# Nanobody mutations against ribonuclease VapC

Target, bacterial ribonuclease VapC: MRARVVLADTGPLYAAVDPDDQYHARARAELDLLARQEIGVAVAYPTFAEAYTLVLYRLGSRRAVRFGQELLAGAALLNPSLQDYRQALARLGAHADLPMSLFDAVASVLAERLHLEVWTYDEHFRVLGTPLWRPREK

Starting nanobody, numbered sequentially like the target: QVKLEESGGGLVQAGGSLRLSCAASGSTLFISAVGWFRQAPGKEREFVADIRWSGGSIYYADSVKGRFTIYRDNYKNTVYLQMNSLKPEDTAVYYCNALYALPGARYWGQGTQVTVSS

The predicted pose of the binder on its target:
Amino acid sequence: MRARVVLADTGPLYAAVDPDDQYHARARAELDLLARQEIGVAVAYPTFAEAYTLVLYRLGSRRAVRFGQELLAGAALLNPSLQDYRQALARLGAHADLPMSLFDAVASVLAERLHLEVWTYDEHFRVLGTPLWRPREK
Amino acid sequence: QVKLEESGGGLVQAGGSLRLSCAASGSTLFISAVGWFRQAPGKEREFVADIRWSGGSIYYADSVKGRFTIYRDNYKNTVYLQMNSLKPEDTAVYYCNALYALPGARYWGQGTQVTVSS
Repeated sequence: MRARVVLADTGPLYAAVDPDDQYHARARAELDLLARQEIGVAVAYPTFAEAYTLVLYRLGSRRAVRFGQELLAGAALLNPSLQDYRQALARLGAHADLPMSLFDAVASVLAERLHLEVWTYDEHFRVLGTPLWRPREK
Repeated sequence: QVKLEESGGGLVQAGGSLRLSCAASGSTLFISAVGWFRQAPGKEREFVADIRWSGGSIYYADSVKGRFTIYRDNYKNTVYLQMNSLKPEDTAVYYCNALYALPGARYWGQGTQVTVSS
């Protein structure tokens, strides 16, 4: 049986490494839960680039390089296909009044194709009908 | 990669005290928790205590609750286990352990022997 994996969005990844982020405590608690439940983390390559860039501009280059190195060591990187991007743009066109980034749209398409839940704090994924991972109460 | 450097083991009389240290360095951004497990001869490795790296929540095994105290020096990235009222059944090799959230794996120190004589 394949281990469970979630597809991480930029929000939780960034929040986990910025102590001043409003979601820092939540992101760290959710990382702890994922680790203890043996749920792996995958990151789409465009999401990795976006998160790295956000860390760079907000926390500096030393922190960004360290973030990138540790993320590559611990998460599975997934490259979307050309068809994933085409489908993402088609969805963005169908929801033209929704201010959703190409990064998010491609992650949504990739999550559907791979049957993954998305770990995010962004409500736009709900509008696209993307399955979301959330911690469960016990 | 995380590096875990342990110290503080040794021989102590029953009723005595010992303090273990574990310094974590290197790749620490995605550590979820640092703590201690122990393994007595002929037994399986068992959880003792840990402290969550963010937020500081602390968990103890029932067998050590009230006698052992775990705490962290955030400045040094060092976790301590204060062991009081030691009993011969606390005799074991004590392993520092880091739980990584990414990739969801545990990393172990070399172990330090604690021996409690009657």

All structures and changes in binding here are computed from modelled interfaces, not measured.

## Mutant 1

How does I31V+S32K+R52H, spanning CDR1 and CDR2, affect binding?

Prediction: The calculation strongly disfavors it, and the parent sequence stays. In the parent, nanobody S32 hydrogen-bonds to target D32, nanobody R52 forms a salt bridge with that aspartate, and the nanobody I31 backbone bonds to target R28. The mutant has no reliable placement, so its contacts cannot identify a culprit.

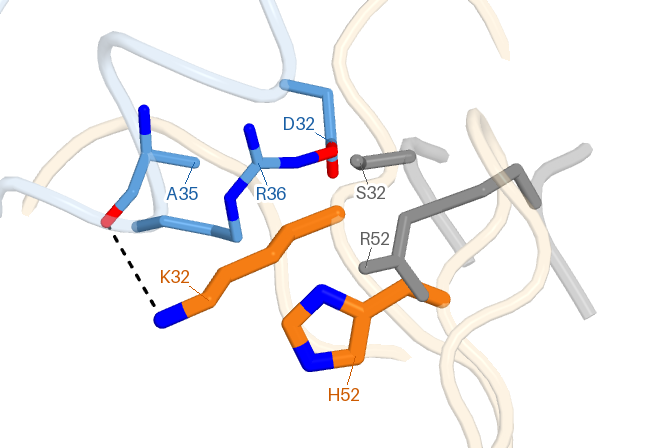
S32K+R52H near target D32, A35 and R36, with old side chains gray, new ones orange and target residues blue. Each close-up shows one of several predicted models, with close polar atoms joined by dashes; the text follows the consensus of the predictions, so the two can differ.

## Mutant 2

What happens with L29Q+R52H?

Prediction: The modelled interface deteriorates sharply, with no dependable binding position. Nanobody L29 normally lies against target R66, F67 and E70, where polar glutamine may suit the aromatic ring poorly. R52H is shared with mutant 1, however, and could be responsible too.

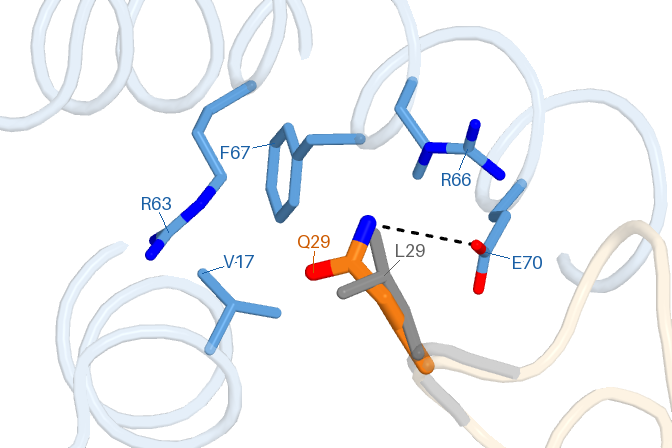
L29Q beside target V17, R63, R66, F67 and E70.

## Mutant 3

What does P103S do in CDR3?

Prediction: It is predicted to boost binding and becomes the parent sequence. Serine has less contact with target G74 than proline had, but neighboring nanobody L102 gains a backbone-to-backbone hydrogen bond with target V41. Removing the rigid proline ring probably lets the loop settle against this target strand.

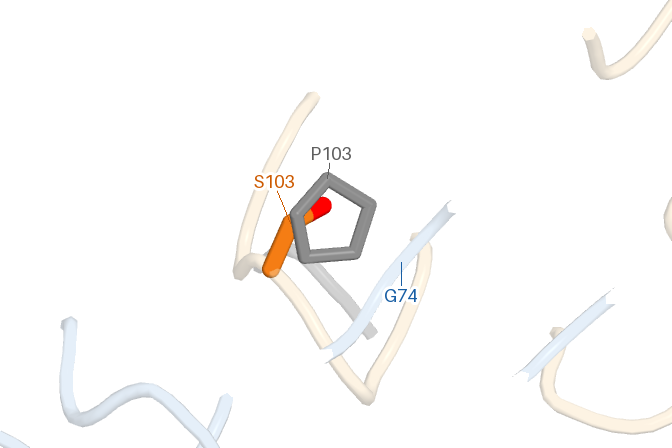
P103S next to target G74.

## Mutant 4

How does S32V fare in CDR1?

Prediction: The calculation is essentially indifferent, so serine stays. Valine gives up the hydrogen bond to target D32 but rests against both target L31 and D32, while nanobody S103 gains a backbone bond to target G74. The gains seem to offset the loss.

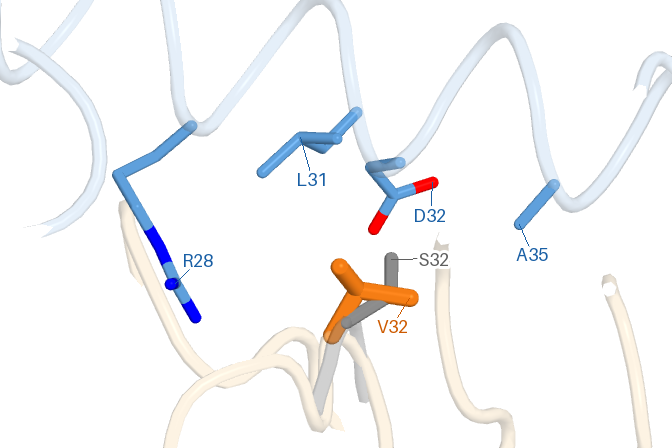
S32V among target R28, L31, D32 and A35.

## Mutant 5

What follows from I31Y+A101Y, in CDR1 and CDR3?

Prediction: The pair is expected to diminish binding greatly and is dropped. In the parent, nanobody I31 bonds to target R28 through its backbone, and nanobody A101 nestles against target L31. Either tyrosine might crowd the interface, but the model cannot place the mutant convincingly.

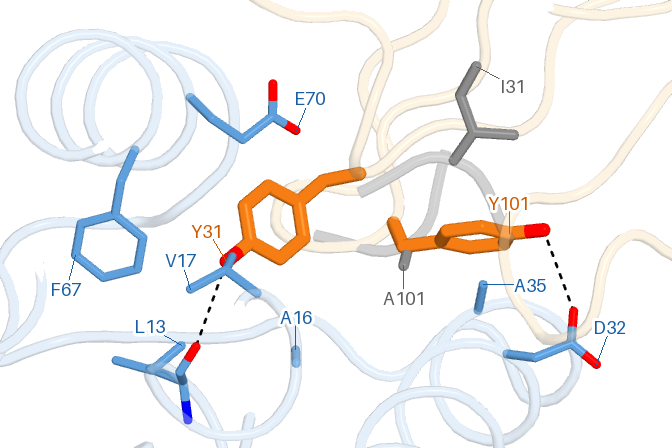
I31Y+A101Y with target residues including V17, D32, A35, F67 and E70.

## Mutant 6

What is the effect of Y100H in CDR3?

Prediction: This single mutation is heavily disfavored, and tyrosine is retained. Nanobody Y100 hydrogen-bonds to target E70, whereas histidine only grazes target A35 and G74. The shorter side chain probably cannot reach the glutamate as the tyrosine hydroxyl does.

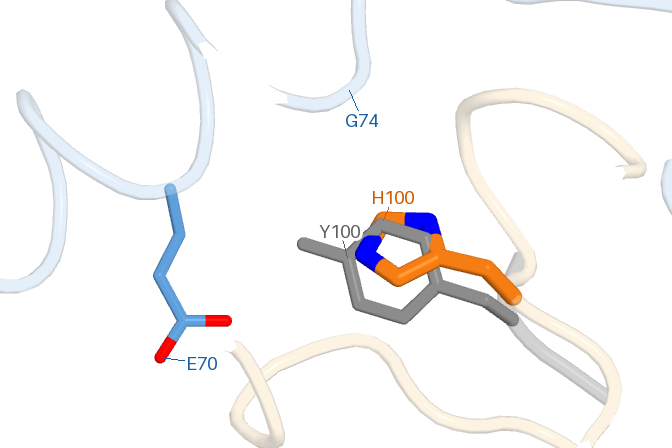
Y100H near target E70 and G74.

## Mutant 7

How does CDR1 respond to G26M+S32I+A33I?

Prediction: The modelled interface worsens considerably, leaving the parent sequence in place. Nanobody I32 trades serine's hydrogen bond for contact with target L31 and D32, much as valine did, while M26 and I33 only skim the target. Despite some gains elsewhere, nanobody T28 loses its backbone bond to target E70, and nanobody D50 its salt bridge with target R36. The combined bulk may shift the loops.

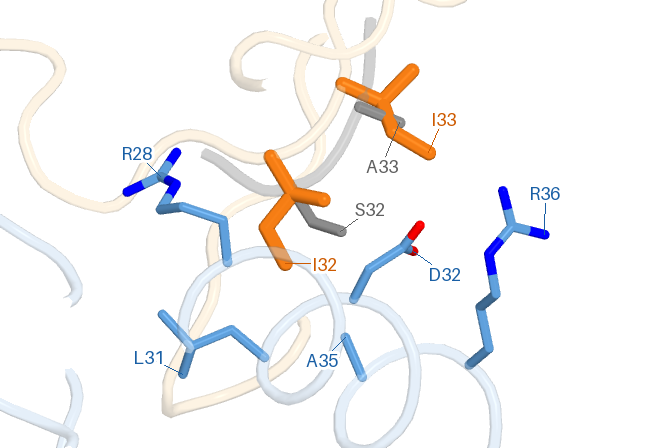
S32I+A33I facing target R28, L31, D32, A35 and R36.

## Mutant 8

What comes of A101G+G104A in CDR3?

Prediction: The calculation favors the pair, and both mutations enter the parent sequence. Nanobody position 101 exchanges close contact with target L31 for light touches on target L31, A35, I39 and V41. Position 104, which only brushed target A35, now sits against target A35 and E38. Glycine may ease the loop's fit while the new methyl group fills a gap, though neither is tested alone.

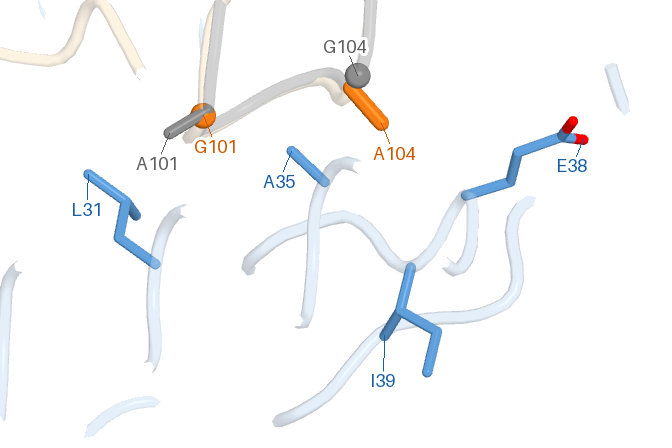
A101G+G104A beside target L31, A35, E38 and I39.

## Mutant 9

How does S27H+S32V+G55D, in CDR1 and CDR2, compare?

Prediction: The modelled interface improves, and all three mutations are carried forward. Nanobody H27 lies against target E70 as serine did, and D55, like glycine, makes no lasting contact. Valine repeats the changes of mutant 4, including the backbone bond between nanobody S103 and target G74. Those were neutral before, so the contacts leave this gain unexplained.

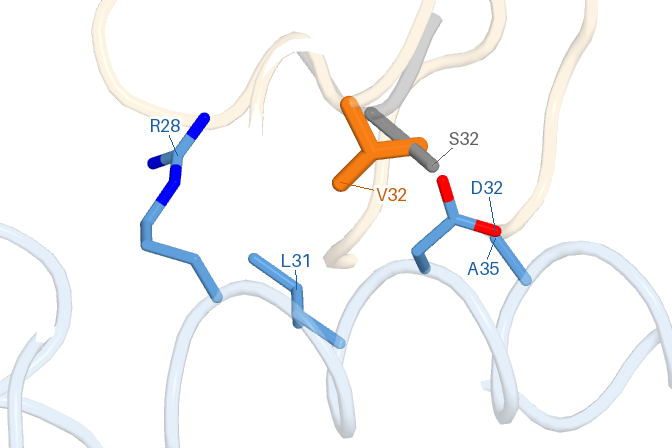
S32V with target R28, L31, D32 and A35.

## Mutant 10

What does S103T do?

Prediction: Computed binding is about unchanged, and serine remains. Threonine stays against target G74 but loses the backbone hydrogen bond to it, while nanobody A104 picks up contact with target I39. That bond appears dispensable, at least with another small hydroxyl side chain here.

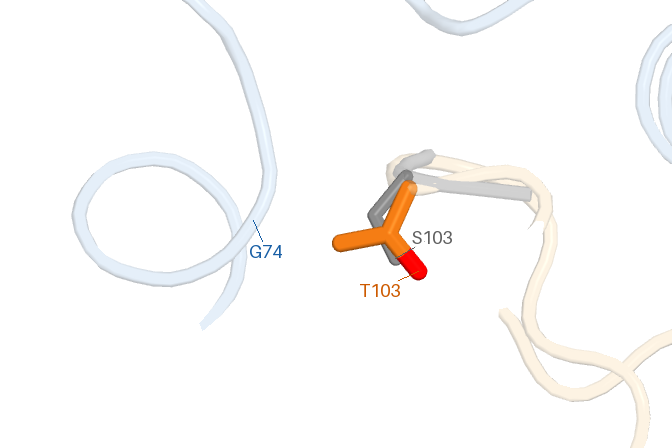
S103T alongside target G74.

## Mutant 11

What happens when CDR1 takes H27R+V32Y?

Prediction: A large loss of binding is predicted, and neither mutation is kept. The parent's H27 meets target E70, and its V32 meets target L31 and D32. Arginine could in principle pair with the glutamate, but no trustworthy complex emerges. Tyrosine may be too large to sit against the target helix.

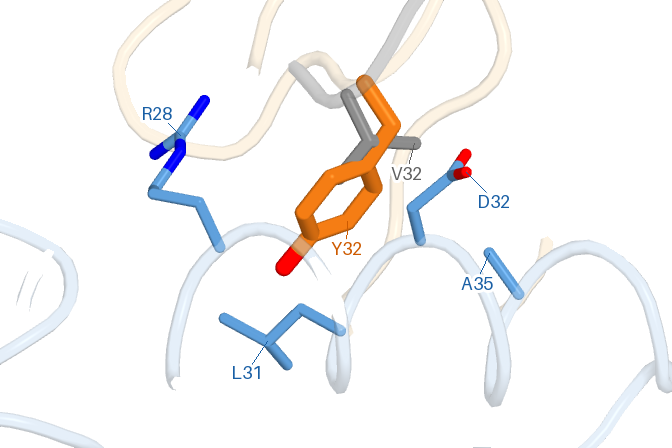
V32Y near target R28, L31, D32 and A35.

## Mutant 12

How does G26V+R52S+Y100H, one mutation in each CDR, fare?

Prediction: It is disfavored by the calculation and set aside. Nanobody R52 now lies against target R36, a like charge, and serine replaces that contact with a hydrogen bond to target D32. However, H100 again lacks tyrosine's bond to target E70, V26 has no steady contact, and nanobody F30 leaves target L31. Y100H is the likeliest cause given mutant 6, and may mask any benefit of R52S.

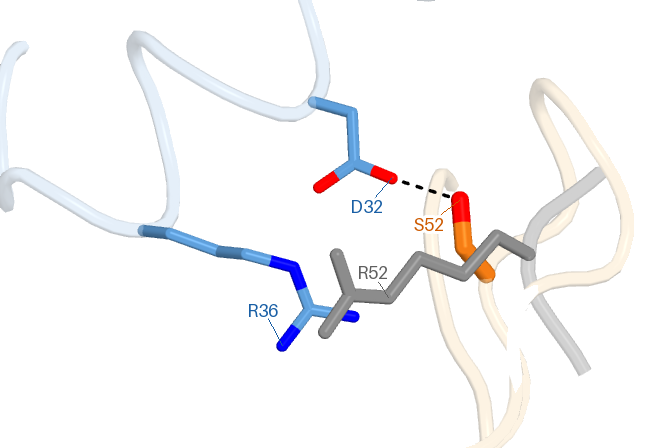
R52S near target D32 and R36.

## Mutant 13

What is the effect of L29V+S54I, in CDR1 and CDR2?

Prediction: The modelled interface deteriorates, so the parent sequence stands. Nanobody V29 keeps the backbone bonds to target R28 and E70 but loses leucine's contacts with target R63 and F67. Nanobody F30 gains a backbone bond to target E70 yet leaves target L71, and I54 retains target R28 while exchanging target A29 for A25. Valine may be too short, though S54I could contribute.

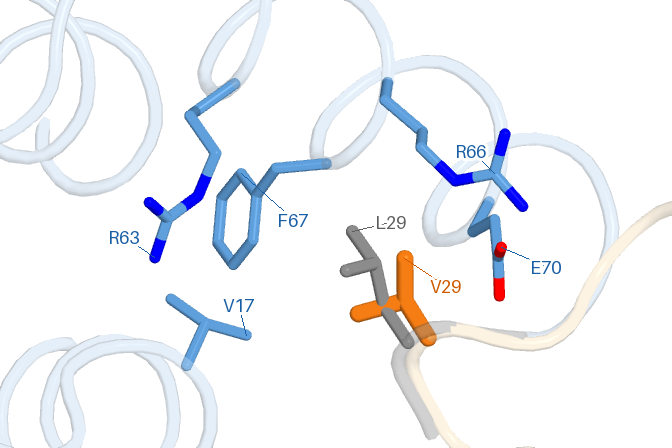
L29V among target V17, R63, R66, F67 and E70.

## Mutant 14

What follows from H27L+V32K in CDR1?

Prediction: The calculation disfavors this pair by a wide margin, and it is discarded. With no credible placement, nothing shows what replaces the contacts of nanobody H27 with target E70, or V32 with target L31 and D32. As in mutant 1, lysine at 32 may be too long, despite the nearby negative charge, but it is never tested alone.

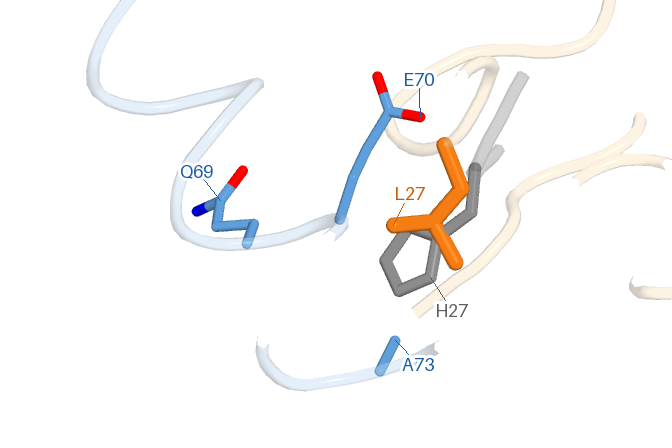
H27L near target Q69, E70 and A73.

## Mutant 15

How does G26S+S103L+R106Y, in CDR1 and CDR3, affect binding?

Prediction: It is expected to diminish binding and is not adopted. Nanobody Y106 removes a positive charge near target R36, but neither it nor S26 makes steady contact. Nanobody L103 touches target G74 without serine's backbone bond. Threonine lost that bond harmlessly, so leucine's bulk or the other mutations are likelier causes.

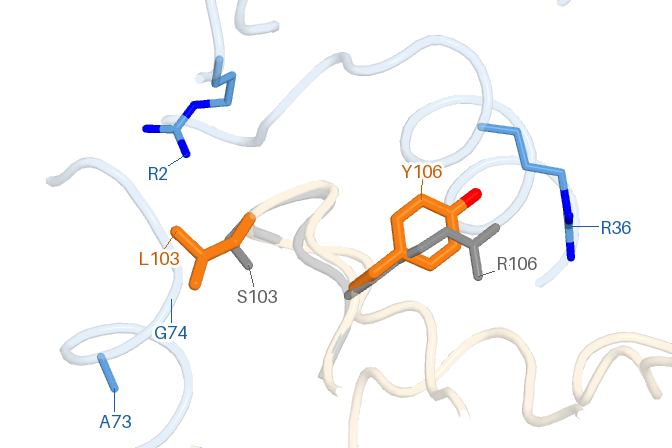
S103L+R106Y with target R2, R36, A73 and G74.

## Mutant 16

What happens when S103P+A104G restores two starting residues?

Prediction: The modelled interface deteriorates severely, and the parent sequence is kept. Proline has no backbone NH to donate, and the bond to target G74 disappears. Glycine loses target E38 and only brushes target A35. Nanobody Y100 also loses its bond to target E70, and L102 its bond to target V41 and contact with target L71, suggesting that CDR3 as a whole is unsettled.

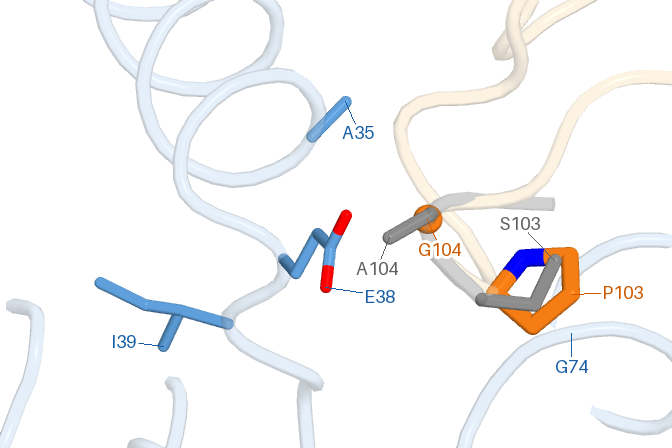
S103P+A104G near target A35, E38, I39 and G74.

## Mutant 17

What does Y100W+S103M do in CDR3?

Prediction: The pair is disfavored and left behind. Tryptophan at nanobody position 100 lies against target A73 and G74 but lacks tyrosine's hydrogen bond to target E70. Methionine touches target G74 without serine's backbone bond. As with histidine at 100, a different ring seems not to replace the tyrosine hydroxyl, although methionine may share the cost.

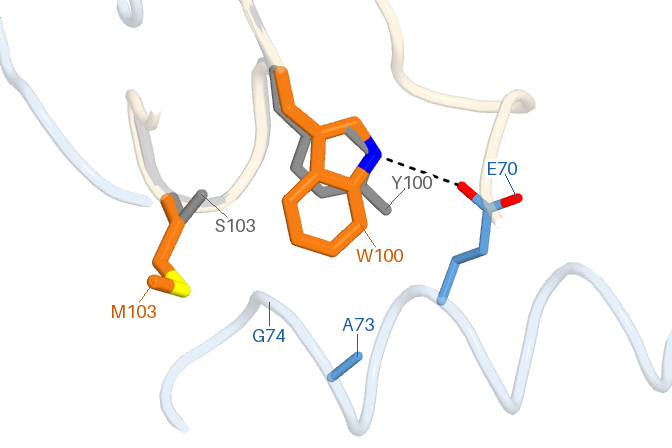
Y100W+S103M beside target E70, A73 and G74.

## The resulting design

The best design is mutant 9, carrying S27H+S32V+G55D+A101G+P103S+G104A. The calculation favors it strongly over the start and models its interface with confidence.

Final nanobody: QVKLEESGGGLVQAGGSLRLSCAASGHTLFIVAVGWFRQAPGKEREFVADIRWSDGSIYYADSVKGRFTIYRDNYKNTVYLQMNSLKPEDTAVYYCNALYGLSAARYWGQGTQVTVSS

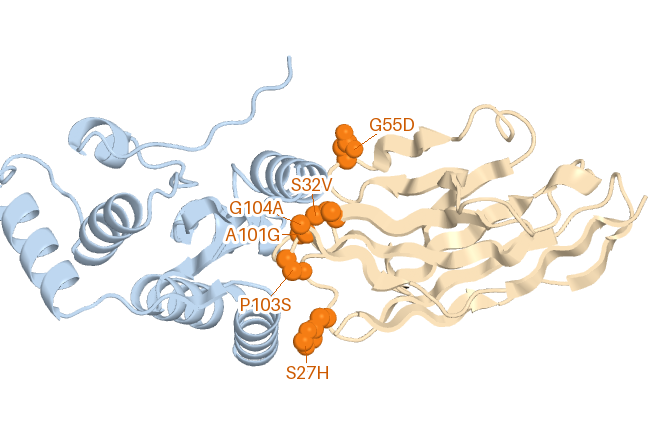
The final complex, with the target pale blue, the nanobody pale orange and side chains differing from the start as orange spheres.

## What the predictions favor against VapC

In CDR1, the predictions favor sizeable hydrophobic side chains at nanobody L29 and F30. Leucine covers target R63, R66, F67 and E70, while phenylalanine reaches target V17, L31, F67, E70 and L71. Backbone bonds from this loop hold target R28 and E70. Position 32 accepts serine or valine, and every mutant with something larger there is disfavored, though always alongside other mutations.

In CDR2, the favored design keeps the salt bridge from nanobody D50 to target R36. Nanobody R52 and R106 sit near that same positive charge, yet no mutant replacing either improves predicted binding.

In CDR3, the predictions favor tyrosine at 100, hydrogen-bonded to target E70, and leucine at 102, with its backbone paired to target V41. Nanobody L99 adds contact with target A35 and R36. The surrounding residues are best kept small: glycine at 101 together with alanine at 104, and serine or threonine at 103.

The clearest things to avoid are histidine at 100 and proline at 103. On weaker evidence from combined mutations, the predictions also disfavor a shorter or polar residue at 29 and bulky side chains at 32, 101 or 103.